Mutation trials on an antibody Fv against a DUF1330 protein

The target was a DUF1330 domain-containing protein from Chloroflexota.

Target sequence (residues named without a prefix): MATVKAWYYSPEYTKLREIRQSASTGNLIFAEGIDPEPVRDKEPEAGGYVIADIEITDMDTYATYRAGVPDTIAAHGGRFLVRGAEGEPTEGDWAPKRVVVIEFESLERAKAWYHSPEYSELKKIRQTASSGNVIFAAGI

Starting Fv (heavy chain H: and light chain L:, each numbered sequentially): VH: EVQLQQPGPVLVKPGPSVKISCKASGFTFTKGYMHWVKQSHGKSLEWIGLVHPGNGGTYYNQQFKGKATLTVDTSSSTAYMDLNSLTSEDSAVYYCTRSGYLGLPFDVWGTGTTVTVSS VL: QIVLTQSPALMAASPGEKVTITCSVSSSDEIGLLHWYQQKSETSPKPWIYGTSKLASGVPVRFSGSGSGTSYSLTISSMEAEDAATYYCQQNDYHPVTFGGGTKLEIK

All complexes were modeled, so structures and binding outcomes alike were predictions rather than measurements.

Trial 1 made L:H95N in CDR-L3, where the histidine lay against target P70 and D71 and hydrogen-bonded to D71. The variant seemed, by prediction, to bind far less strongly than the template, the best design so far and here the starting Fv. It could not be placed reliably on the target. Asparagine may have been too small to replace the ring's packing.

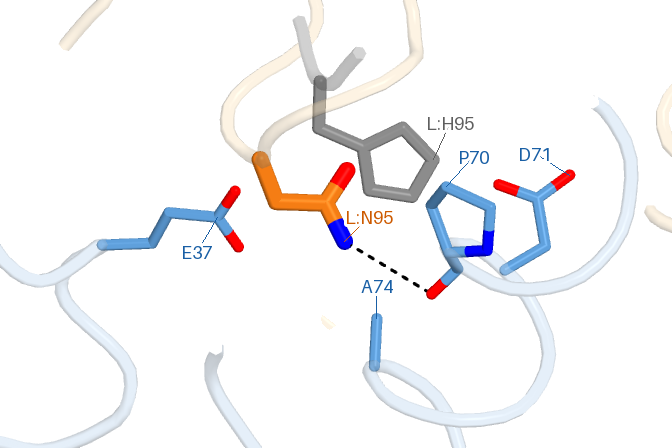
L:H95N beside target E37, P70, D71 and A74, with the old side chain gray, the new one orange and target residues blue. Only one of the repeated predictions is pictured each time, with dashes for its possible hydrogen bonds; the discussion ignores those that don't recur across predictions.

Trial 2 made L:Y94K, replacing a CDR-L3 tyrosine that only grazed R66 and R83. Judged against the template, the mutation diminished predicted binding. No dependable pose emerged, though a lysine near two target arginines could plausibly have been repelled.

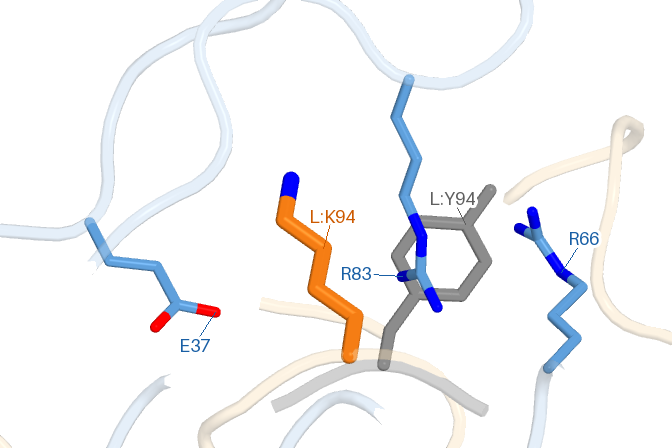
L:Y94K near target E37, R66 and R83.

Trial 3 combined H:Y101F, at a CDR-H3 residue resting on E118 and E121, with L:H95Y, at the histidine touching P70 and D71. The pair strongly disfavored modeled binding and left the binding mode uncertain. Tyrosine may have been too bulky at L:95, but neither mutation was tested alone.

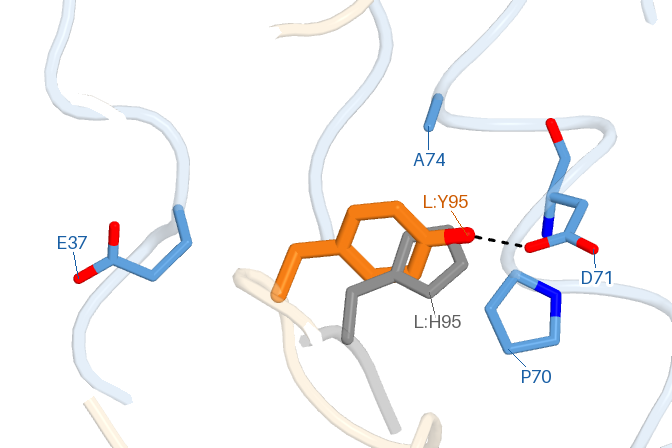
L:H95Y near target E37, P70, D71 and A74.

Trial 4 paired H:K31N in CDR-H1 with L:G32E in CDR-L1. The lysine had no lasting target contact, and the glycine brushed A63 and R66. This variant appeared to bind far more weakly than the template in the prediction. Its placement was unreliable, so crowding by a glutamate where there had been no side chain was only a possible explanation.

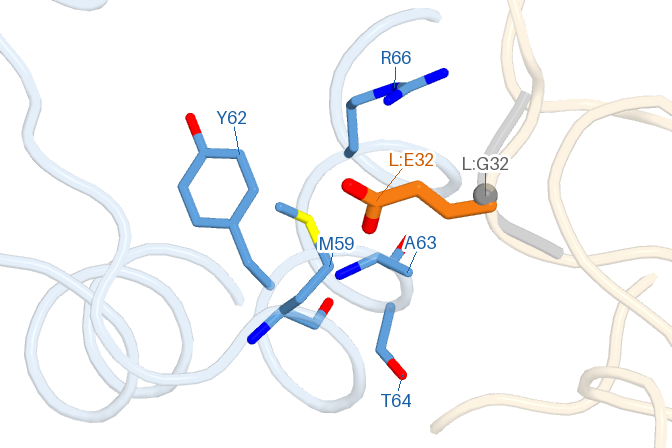
L:G32E, with the variant laid onto the earlier design's pose, near target M59, Y62, A63, T64 and R66.

Trial 5 made H:Y33F in CDR-H1, where the tyrosine sat against D71, T72 and E118. Relative to the template, the mutation improved predicted binding, and the variant became the new template. Phenylalanine touched the same residues. The hydroxyl had probably been costly to bury there without a good hydrogen bond.

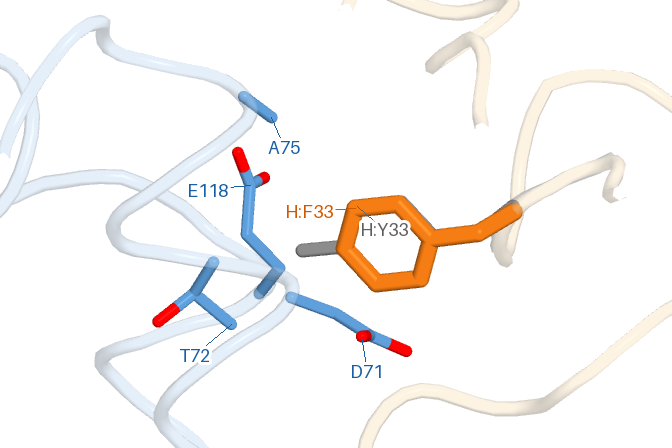
H:Y33F against target D71, T72, A75 and E118.

Trial 6 made H:G57V, H:L102V and L:Y94G. The CDR-H2 glycine skimmed A75, the CDR-H3 leucine covered E121, L122 and I125, and in this template the tyrosine hydrogen-bonded to R66. Together the mutations disfavored computed binding. H:V57 packed against A75, H:N55 bonded to the A75 backbone and L:L33 reached A67, but H:V102 lost E121 and L:G94 only grazed P70 and R83. Losing the E121 contact and the R66 bond may have outweighed the gains.

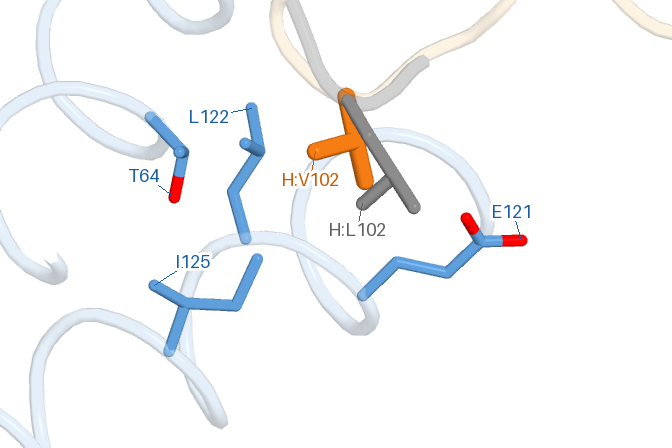
H:L102V near target T64, E121, L122 and I125.

Trial 7 made H:Y59F, at a CDR-H2 tyrosine lying on E37 and A74, and H:Y101F, at the one lying on E118. The modeled variant seemed to bind about as strongly as the template, which was kept. H:F59 met P38 and A74, and H:F101 met P117 and E118. The rings apparently mattered more than their hydroxyls.

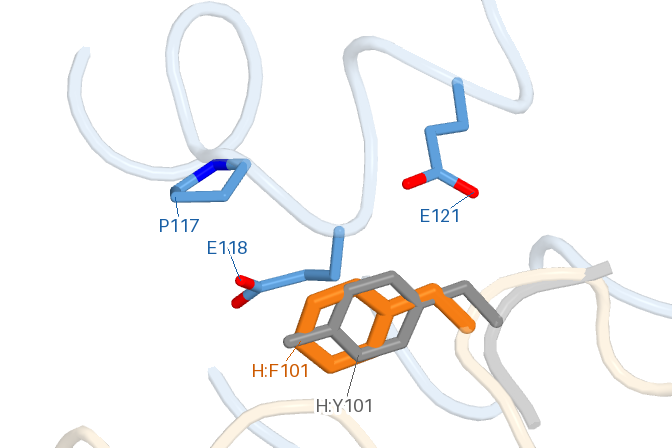
H:Y101F beside target P117, E118 and E121.

Trial 8 combined H:L50H in CDR-H2 with L:I31V in CDR-L1. The leucine packed against D71, while the isoleucine scarcely reached R66. Judged against the template, the pair reduced predicted binding. H:H50 kept the packing, both it and L:N92 gained hydrogen bonds to D71, and L:V31 stayed at the edge of R66. These contacts did not explain the loss, though burying a more polar side chain at H:50 may have carried a cost.

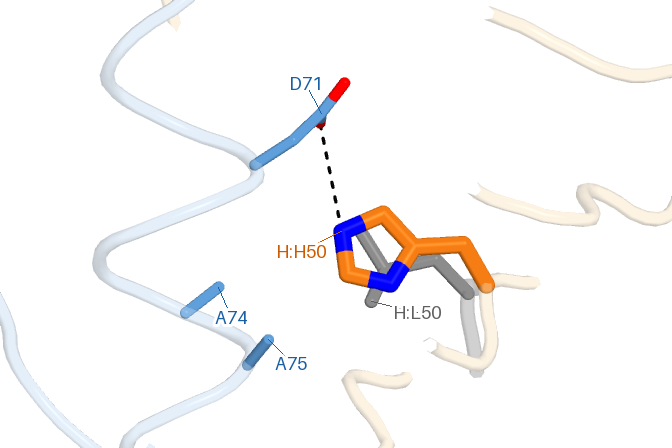
H:L50H beside target D71, A74 and A75.

Trial 9 made H:S99R in CDR-H3, with L:I31L and L:L34I in CDR-L1. The serine lightly touched D71, L:I31 lightly touched R66, and L:L34 had no persistent contact. The set favored modeled binding and was carried into the template. H:R99 formed a salt bridge with D71 and a hydrogen bond to the A67 backbone. L:L31 settled against I56, M59, Y62, A63 and R66, and its backbone bonded to R66 in place of that of L:E30. L:E30 now lay on M59, L:D29 gained a salt bridge with R66, and L:I34 stayed off the target. Both charge pairing and a better fit to the hydrophobic patch probably helped, but their shares could not be separated.

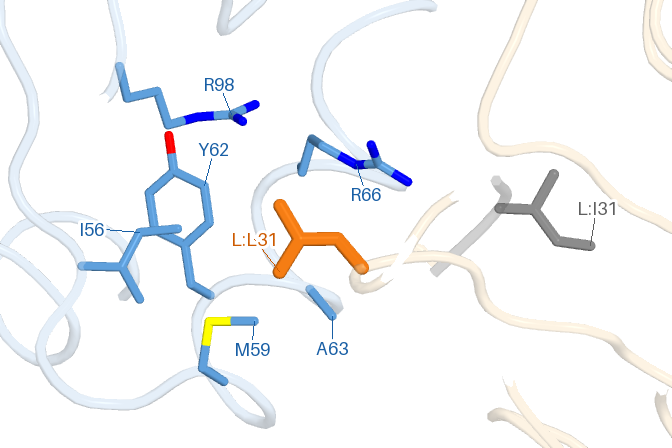
L:I31L, with the old binder laid onto the new pose, among target I56, M59, Y62, A63, R66 and R98.

Trial 10 made H:F33Y, H:Y59A and L:E30W. H:F33 covered D71, T72, A75 and E118; H:Y59 lay on E37, P38 and A74 and hydrogen-bonded to E37; and L:E30 touched M59. The variant appeared, as modeled, to bind less strongly than the template. H:Y33 kept only D71 and T72, H:A59 kept only A74, and L:W30 found no stable contact. H:H52 also lost its A75 packing and E118 bond, and L:D29 its salt bridge. The loss was probably shared, although the restored hydroxyl fit the lesson of trial 5.

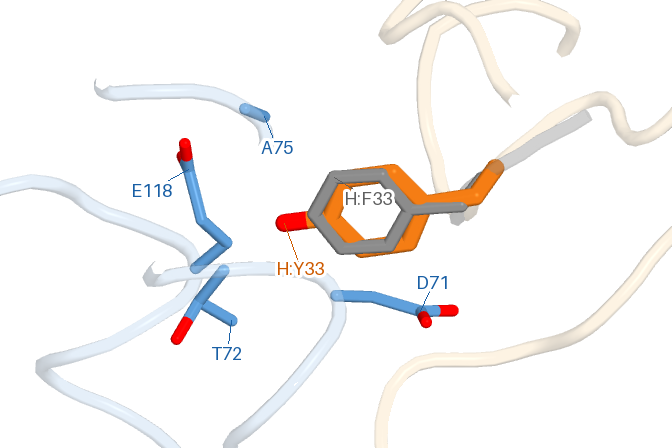
H:F33Y against target D71, T72, A75 and E118.

Trial 11 made L:N92H and L:H95L in CDR-L3. The asparagine just reached A67, and the histidine still touched P70 and D71 and bonded to D71. Compared with the template, the pair improved predicted binding, and both mutations were kept. L:H92 now supplied the hydrogen bond to D71 while L:L95 lay on P70, although H:Y59 lost its packing against E37 and H:L102 lost I125. Unlike the replacements in trials 1 and 3, leucine was wholly nonpolar, and D71 now had L:H92 and H:R99 as partners. Dividing the polar and packing roles between positions may explain the gain.

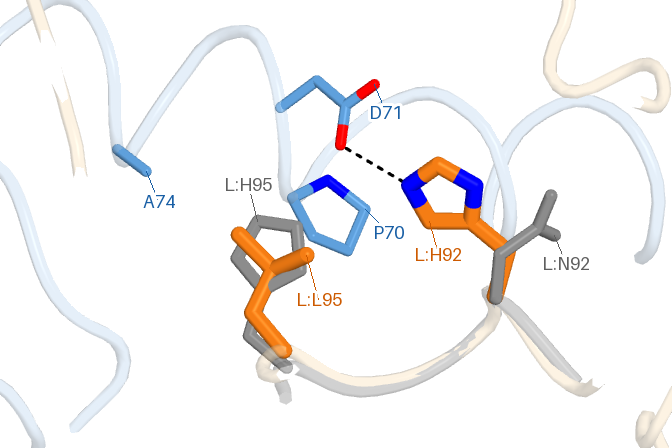
L:H95L and L:N92H beside target P70, D71 and A74.

Trial 12 made L:L31F, at the leucine that nestled among I56, M59, Y62, A63 and R66 and bonded to R66 through its backbone. The mutation disfavored computed binding. Phenylalanine touched the same residues and added R98, and L:Y94 bonded to R66, but the backbone bond and the L:D93 salt bridge with R66 disappeared. The larger ring probably disturbed the polar network around that arginine.

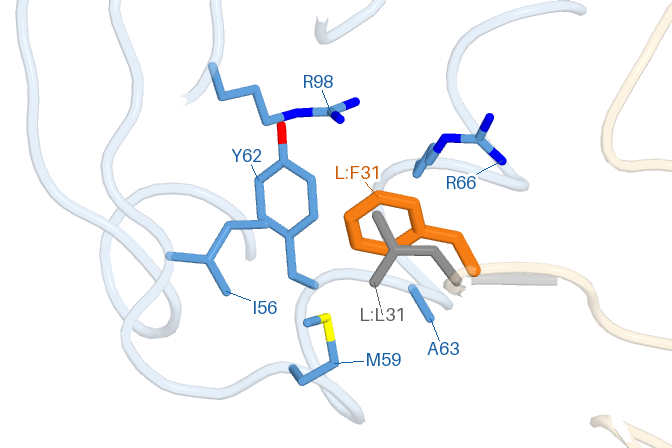
L:L31F among target I56, M59, Y62, A63, R66 and R98.

Trial 13 made H:F33I, H:Y101F and L:D93L. H:F33 spanned D71, T72, A75 and E118, H:Y101 rested on E118 and E121, and L:D93 in CDR-L3 had a salt bridge with R66 and a backbone bond to R83. The prediction suggested far weaker binding than the template's. H:I33 lost A75 and E118, and H:F101 lost E121. L:L93 kept the R83 bond and touched A67 but could not pair with R66, which also lost its bond to L:L31 while gaining one to L:Y94. Since H:Y101F had been tolerated in trial 7, the missing ring at H:33 and charge at L:93 were the likelier causes.

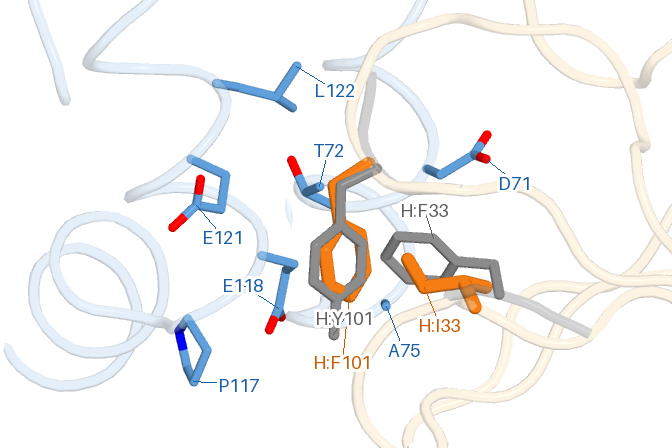
H:F33I and H:Y101F near target D71, T72, A75, P117, E118, E121 and L122.

Trial 14 made H:Y59L and H:G103F. The tyrosine bonded to E37 and lay on P38 and A74, while the CDR-H3 glycine skimmed T64, A67 and G68. Judged against the template, the pair greatly diminished predicted binding. H:L59 touched V39 and A74 without the E37 bond, and H:F103 pressed against T64, L122 and I125. H:L102 gained E121 and L:Y94 bonded to R66, but H:L50 lost A75, and L:L31 lost A63 and its backbone bond to R66. Such scattered changes suggested that the added bulk shifted the Fv, though losing the tyrosine may also have contributed.

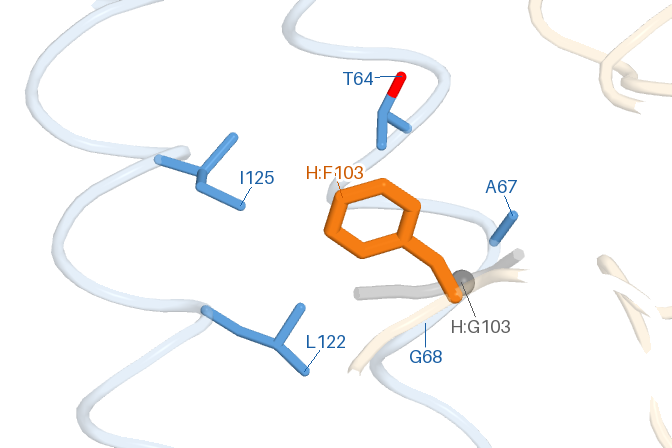
H:G103F near target T64, A67, G68, L122 and I125.

The best design was the template from trial 11, carrying H:Y33F, H:S99R, L:I31L, L:L34I, L:N92H and L:H95L. Its interface was modeled with confidence, and it was predicted to bind far better than the starting Fv.

Final sequence: VH: EVQLQQPGPVLVKPGPSVKISCKASGFTFTKGFMHWVKQSHGKSLEWIGLVHPGNGGTYYNQQFKGKATLTVDTSSSTAYMDLNSLTSEDSAVYYCTRRGYLGLPFDVWGTGTTVTVSS VL: QIVLTQSPALMAASPGEKVTITCSVSSSDELGLIHWYQQKSETSPKPWIYGTSKLASGVPVRFSGSGSGTSYSLTISSMEAEDAATYYCQQHDYLPVTFGGGTKLEIK

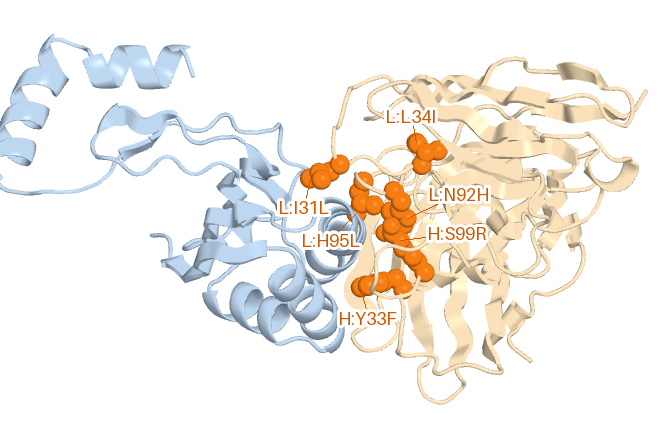
The whole final complex, with the target pale blue, the binder pale orange and side chains that differ from the start as orange spheres.

Overall, the predictions favored a binder that satisfied target D71 and R66 and packed closely around them. D71 took a salt bridge from H:R99 and hydrogen bonds from H:H35 and L:H92, while R66 took the acidic L:D29 and L:D93 and the backbone of L:L31. The favored packing came from phenylalanine at H:33 and from leucines at L:31 on the patch around M59 and Y62, at L:95 on P70, and at H:50 by D71 and A75. Aromatic rings suited H:59 and H:101, with or without a hydroxyl. As single changes, the predictions disfavored tyrosine at H:33, phenylalanine at L:31, lysine at L:94 and asparagine at L:95. They also disfavored combinations that removed the charge at L:93 or put large side chains on the glycines at L:32 and H:103. Extra contacts did not raise predicted binding when they came at the expense of the network around R66.